Student: The target is beta-1,4-mannanase, and the binder is a nanobody.

Target sequence: GPLGSSACPSGATCGSYTVGGLGSRKQQVRNAGGSSLDLAVAMLETERMDTAYPYGDNKSGDAANFGIFKQNWLMLRSACAQFGGQGAGQYDNGAALNSSLGQDVSCLHQSQSHYGLDAWFAGHRNGASGLSSPNTADIAAYKAAVYWIKAQLDADSANLGNDTRFWVQVPAI

Starting nanobody: EVQLVESGGGLVQAGESLRLSCAASGSTSSIKLMGWYRQPPGKQREGVAAILSDGSTSYAESVKGRFAISKANAKNTVYLQMNSLRPEDTAVYYCKVGTERKPYWGQGTQVTVSS

Backbone model:
């Protein structure tokens, strides 16, 4: 909501803390075209908005995740033009997003435009099963967490450039 | 609501060029991305090229260096210049515009490249 609410999303725990260097990283994402929504996704997915997590997020094929937003290969090869025509077995090509923030943000925006934002959230959270069953409590909770973080960023422009990380405890699936 | 009209498809020989056009009308201020997809015979639709509102471009690896996407902002029109065409480029080519809410698609234009 418009209040920049201190109350957590319903049924969740949340908070904030300082991550050294995060403000500089937020600015890099913004310079690559990232919106406050995009910052919120990256902030929820990773502590430092980087790709230091295990390769592919320990997944392969269509489930493999790449980039600071942890975009899955199914959606990347379906929606991002640079991966056009590629199959599930070519998922290693998604690693290009790990080394190029520009490509990462571009693919994010292409994917959101391809699916529409609601379906994008469903697929981003749950992959193929989310795209076919988009109205689950888990997807709703993930979306609420992202929008809570976005609200914190929008409520105070200092949060677009400071070292403050906002977090929401969203159950792993 | 956005409406899209594609033009420029046809039959050409391998090595020749075609230029596709797609004009957008309606609620065009909401457009964040314009692009081209294609559906080869018997295959699923695949991305070809995209251009974002800031002018940055993205291409499928199979078309890099041969195809060029551009736009005329005053006309809300996106173009695909297709050079050095190959038989494997044969497909129905679809214009796409992206918004934050949903994509919009054209009806498609056939491109056939004979050997």

Tutor: All the structures and binding effects here come from computation, with nothing measured.

Student: Numbering sequentially along each chain, what does L52N in the nanobody's CDR2 do?

Tutor: It ranks far lower than the starting design, our first baseline. L52 rests against S106 and H109 on a target helix, and with asparagine there the model finds no reliable way to dock the nanobody. Leucine can shield the helix surface from water, whereas a shorter, polar amide needs hydrogen-bond partners. Losing that nonpolar cover is a plausible cause.

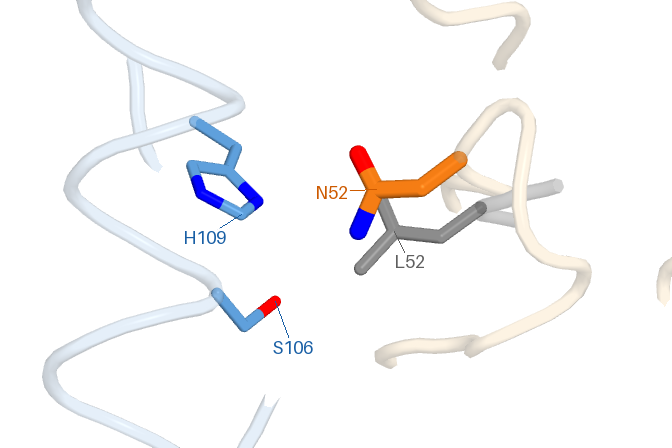
L52N is shown beside target S106 and H109, with the old side chain gray, the new one orange and target residues blue. In every panel, a dashed line is a polar contact in that particular model; only those that persist from model to model count as bonds in the text.

Student: What about L33T in CDR1 together with S58L in CDR2?

Tutor: That variant scores far below the baseline. The binder's L33 lies against target Q110, while S58 only grazes target A81, Q82, S106 and Q110. After the mutations, the placement of the nanobody is uncertain. Threonine puts a hydroxyl into a nonpolar contact, and leucine adds bulk where a small serine sat. Either could hurt, and this pair cannot separate them.

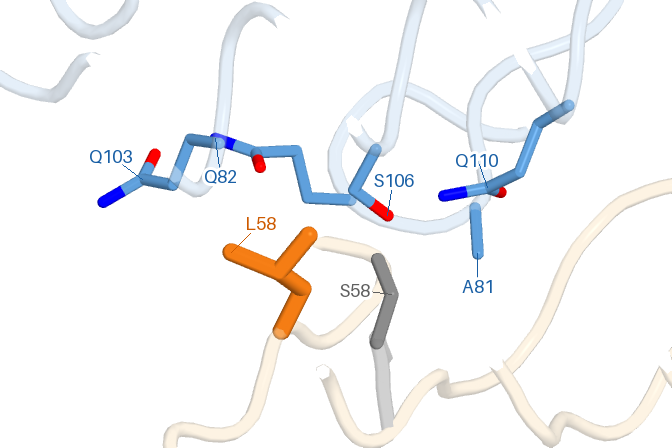
S58L is shown with target A81, Q82, Q103, S106 and Q110.

Student: How does K96R in CDR3 fare?

Tutor: By the model, it is much less likely to bind. The binder's K96 lies against target H114, as do its Y37, P103 and W105. Arginine keeps the positive charge but yields no dependable complex. I infer that its broad, flat tip fits poorly among the side chains gathered around that histidine, so charge alone is not enough.

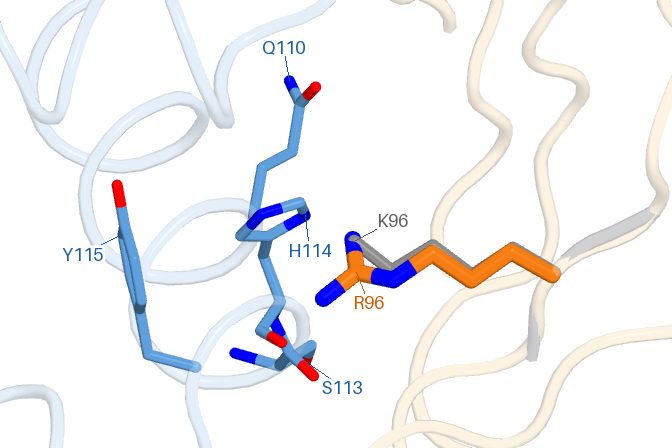
K96R, laid onto the earlier design's pose, is shown with target Q110, S113, H114 and Y115.

Student: And S58K by itself?

Tutor: This ranks far lower than the baseline. Serine makes only glancing contact between the target's A81 and Q82 loop and the helix carrying S106 and Q110. With lysine, the model cannot settle on a binding position. Both replacements for S58 are larger than serine, which suggests limited room, though only this one is tested alone.

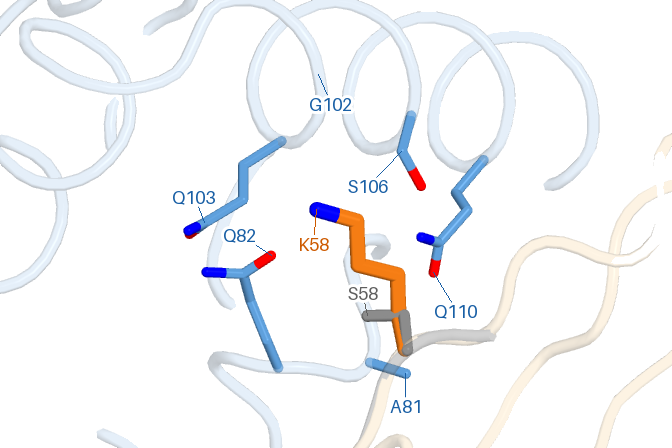
S58K, laid onto the earlier design's pose, is shown with target A81, Q82, G102, Q103, S106 and Q110.

Student: What happens with L33K?

Tutor: The variant falls far below the baseline. Leucine's contact with target Q110 gives way to an arrangement too uncertain to interpret. Glutamine has a polar tip, but its carbon stem can support nonpolar packing. Lysine may bring a charge into a sheltered spot where giving up water is costly.

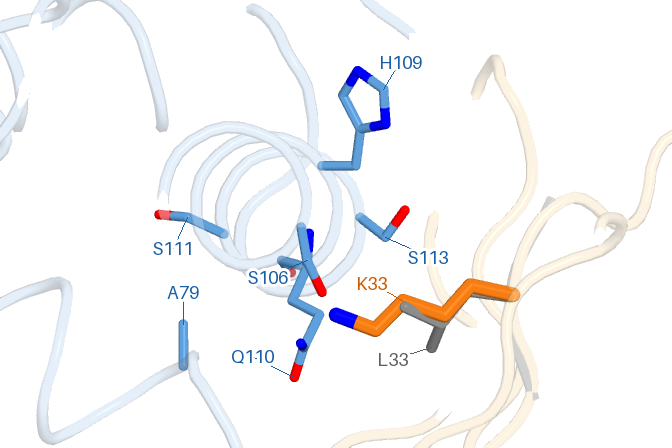
L33K, laid onto the earlier design's pose, is shown with target A79, S106, H109, Q110, S111 and S113.

Student: What does the model make of G98Y in CDR3?

Tutor: It rates binding as far less likely. The binder's G98 just brushes target S113, and the tyrosine variant has no trustworthy docked structure. Glycine takes up minimal space and allows backbone bends that other residues resist. A large ring could crowd the helix or reshape CDR3.

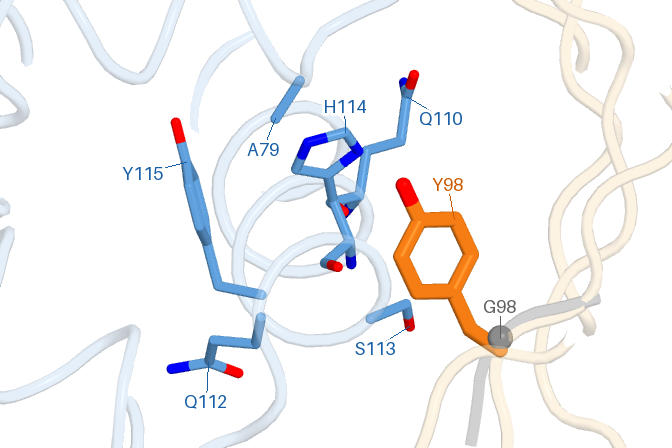
G98Y, laid onto the earlier design's pose, is shown with target A79, Q110, Q112, S113, H114 and Y115.

Student: And Y59L in CDR2?

Tutor: Y59L scores far above the baseline and becomes the new one. Both tyrosine and leucine make only slight contact with target A81 and Q82, so the contacts do not explain the gain. The binder's next residue, A60, forms a backbone hydrogen bond with A81 in the starting design. Leucine might help that stretch sit well, but this is conjecture.

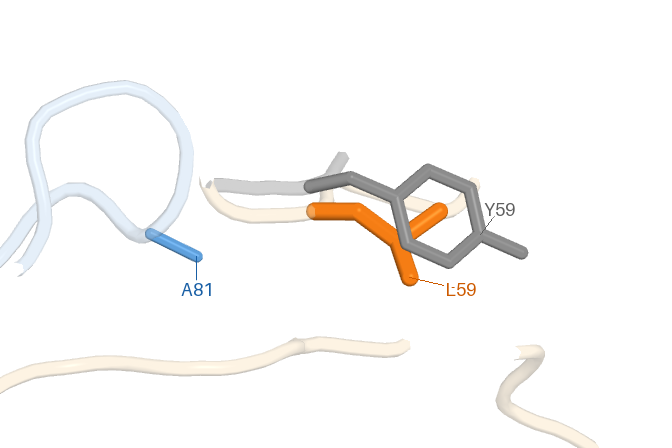
Y59L is shown beside target A81.

Student: With L59 in place, how do L52T and P103L do together?

Tutor: They rank far lower. In this baseline, the binder's L52 leans on target H109, and P103 in CDR3 leans on target H114. The variant cannot be placed with confidence. Threonine shortens one contact and makes it more polar, while leucine removes the proline ring that restrains the CDR3 backbone. The pair does not tell us which matters more.

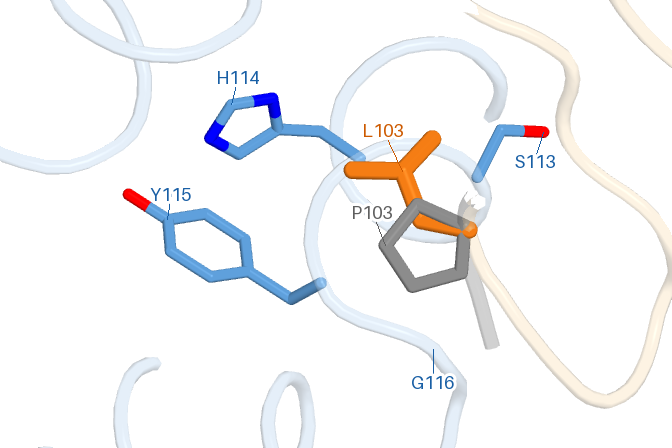
P103L, laid onto the earlier design's pose, is shown with target S113, H114, Y115 and G116.

Student: What about L33V?

Tutor: It ranks higher, so V33 joins L59 in the baseline. Valine keeps the contacts with target Q110 and S113 that leucine has at this stage. Elsewhere, the binder's L52 gains packing against target Q110 and its E100 against target L117, while its Y37 loses a hydrogen bond to the backbone of target A79. A smaller nonpolar residue may let the neighbors settle closer.

Threonine has nearly the same shape as valine, so its hydroxyl is a suspect in the earlier result. That variant also carried S58L and lacked L59, however, so the comparison is loose.

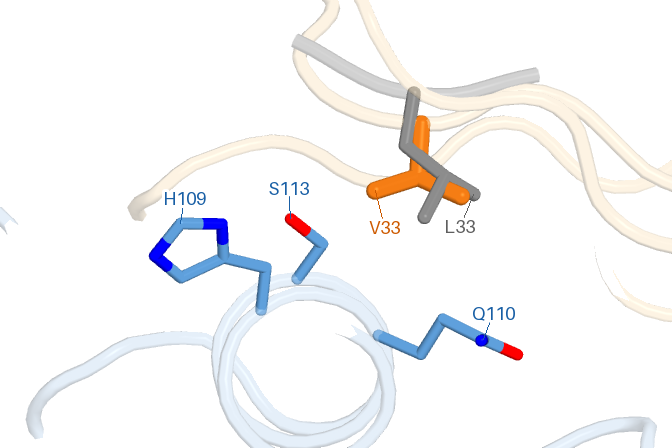
L33V is shown with target H109, Q110 and S113.

Student: How does A50V in CDR2 turn out?

Tutor: The model makes this variant much less likely to bind. The binder's A50 sets its single methyl group against target Q110, and with valine no convincing complex emerges. V33 and L52 also touch that glutamine, so there may be no room for two more methyl groups.

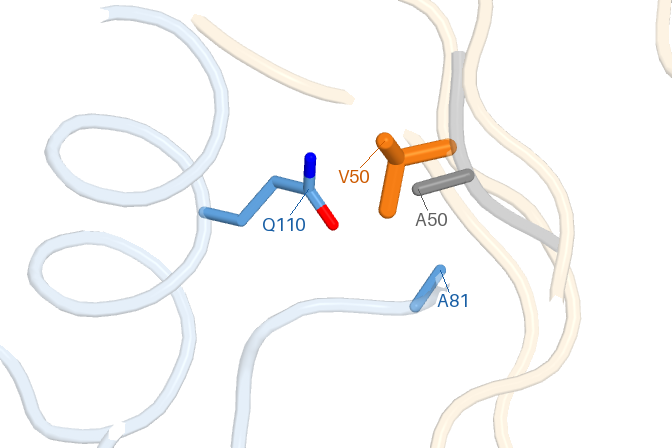
A50V is shown with target A81 and Q110.

Student: And K32T in CDR1 with R101I in CDR3?

Tutor: Together they score far below the baseline. The binder's K32 skims target S113, and R101 skims target Y115 and G116. Such light contacts do little to explain why the docking becomes unreliable. Both mutations replace a long, positively charged side chain with one that branches near the backbone, which could alter loop shape or solvation. Neither can be singled out.

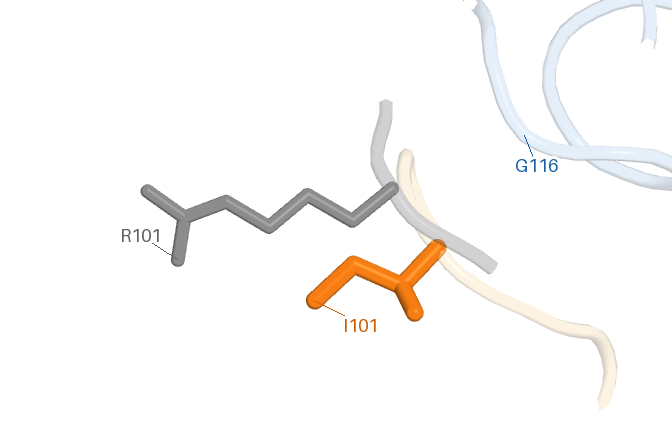
R101I is shown beside target G116.

Student: What does G98K do?

Tutor: It ranks far lower than the baseline. Glycine again sits lightly against target S113, and lysine leaves the binding position unresolved. An aromatic ring and a flexible charged chain have now had the same effect. That points to a need for glycine's small size or its backbone freedom.

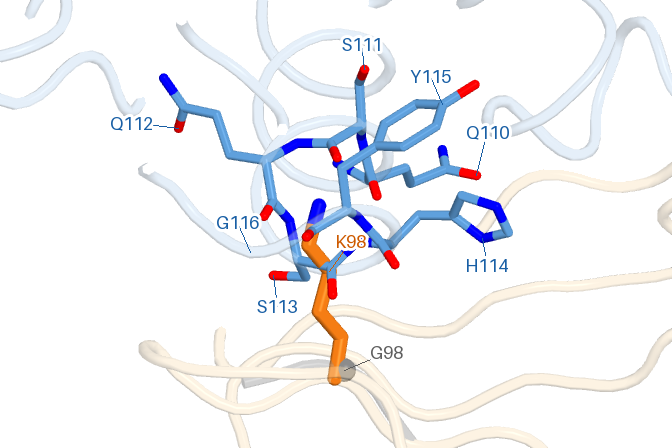
G98K, laid onto the earlier design's pose, is shown with target Q110, S111, Q112, S113, H114, Y115 and G116.

Student: What about L52T on its own?

Tutor: Binding is far less likely, by the model. The binder's L52 now rests on target Q110, and threonine gives no credible docked arrangement. This mutation is therefore enough to cause a large drop here, which leaves the effect of P103L unknown. Like asparagine, threonine is shorter and more polar than leucine, and probably covers the helix poorly.

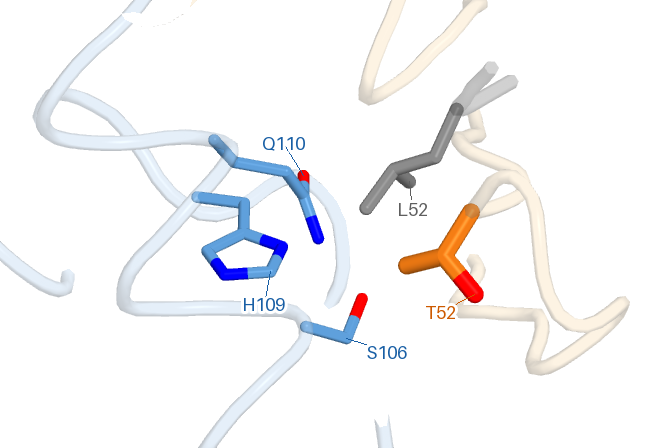
L52T is shown with target S106, H109 and Q110.

Student: How do E100Y and R101E in CDR3 fare together?

Tutor: This variant scores above the baseline, and both mutations are carried forward. The binder's E100 touches target L117 and shares a backbone-to-backbone hydrogen bond with it. Y100 keeps both interactions and also reaches target Q112. E101, like the arginine before it, hardly meets target Y115 and G116.

Nearby, the binder's K32 gains packing against target S113 and its T99 gains a backbone hydrogen bond with that serine, while V33 loses its packing there. A broad aromatic ring suits a surface made of leucine and a glutamine stem, so tyrosine is a tempting explanation. But R101E also reverses a charge, and the gain belongs to the pair.

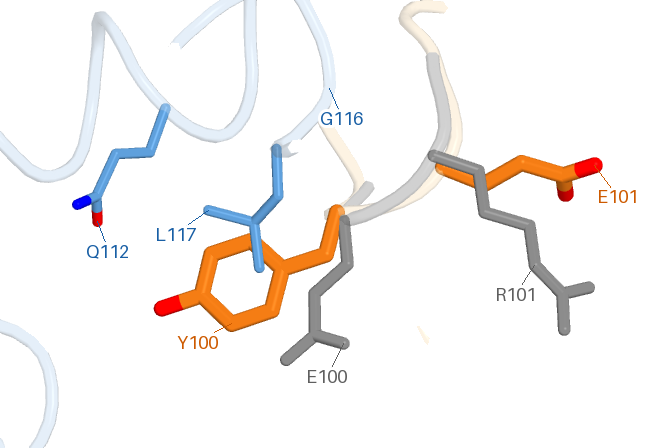
E100Y and R101E are shown with target Q112, G116 and L117.

Student: And L52I with Y100I?

Tutor: That ranks far lower, so the baseline stays. The binder's L52 sits against target S106 and Q110, whereas I52 only grazes S106 and H109. I100 keeps the backbone hydrogen bond with target L117 but loses tyrosine's packing on Q112 and L117. The contacts of the binder's K32 and T99 with target S113 also disappear, although V33 picks up H109 and S113.

Isoleucine branches closer to the backbone than leucine and lacks tyrosine's flat face. Shape therefore seems to matter as well as nonpolar character, though we cannot divide the loss between the two mutations.

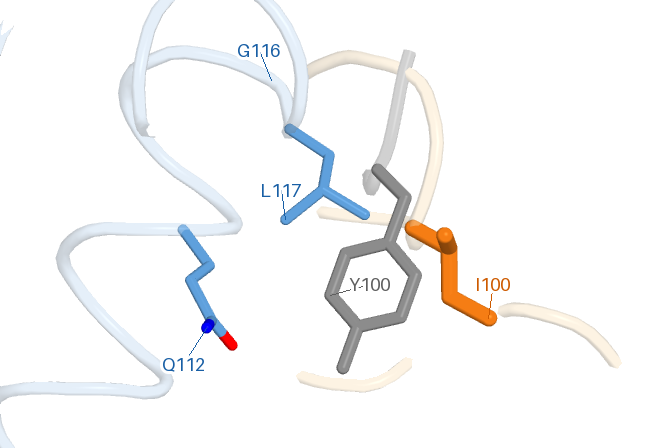
Y100I is shown with target Q112, G116 and L117.

Student: Which design comes out best overall?

Tutor: The one carrying L33V, Y59L, E100Y and R101E. It ranks far higher than the starting nanobody, and its interface is predicted with confidence.

Final nanobody: EVQLVESGGGLVQAGESLRLSCAASGSTSSIKVMGWYRQPPGKQREGVAAILSDGSTSLAESVKGRFAISKANAKNTVYLQMNSLRPEDTAVYYCKVGTYEKPYWGQGTQVTVSS

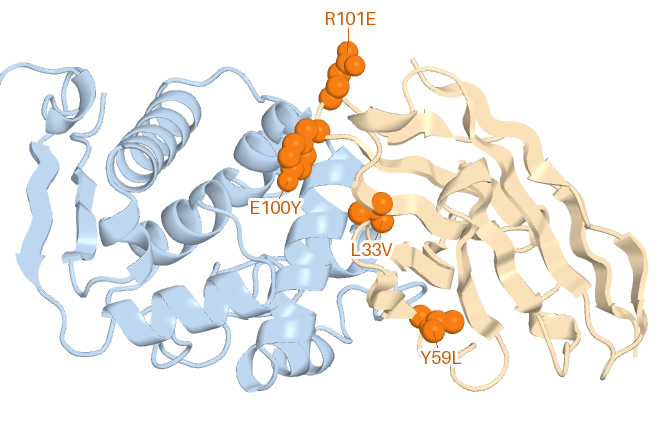
The whole final complex is shown with the target pale blue, the binder pale orange and the side chains that differ from the start as orange spheres.

Student: So what does this target want from a binder?

Tutor: The predictions favor a close fit along the target helix from S106 to H114. Around Q110, that means compact nonpolar side chains on the binder: valine at 33, alanine at 50 and leucine at 52, which also covers S106. Target H114 takes hydrogen bonds from the binder's Y37 and K96 and is flanked by its Y37, P103 and W105. Of those, only K96 is tested alone, and lysine is strongly preferred to arginine.

On one side, CDR3 makes backbone hydrogen bonds from T99 to target S113 and from Y100 to target L117. The favored pairing is Y100 with E101, with the ring lying against target Q112 and L117. On the other side, the binder's Y37, A60 and S58 hydrogen-bond to the backbone of target S78, A81 and Q82, respectively, and its E46 rests on target G85. Leucine is favored over tyrosine at binder position 59, for reasons the contacts do not reveal.

The predictions argue against short polar residues at binder position 52, lysine at 33, and added bulk at 50, 58 or 98. Even a residue that hardly touches the target, such as S58 or G98, may have little room to grow.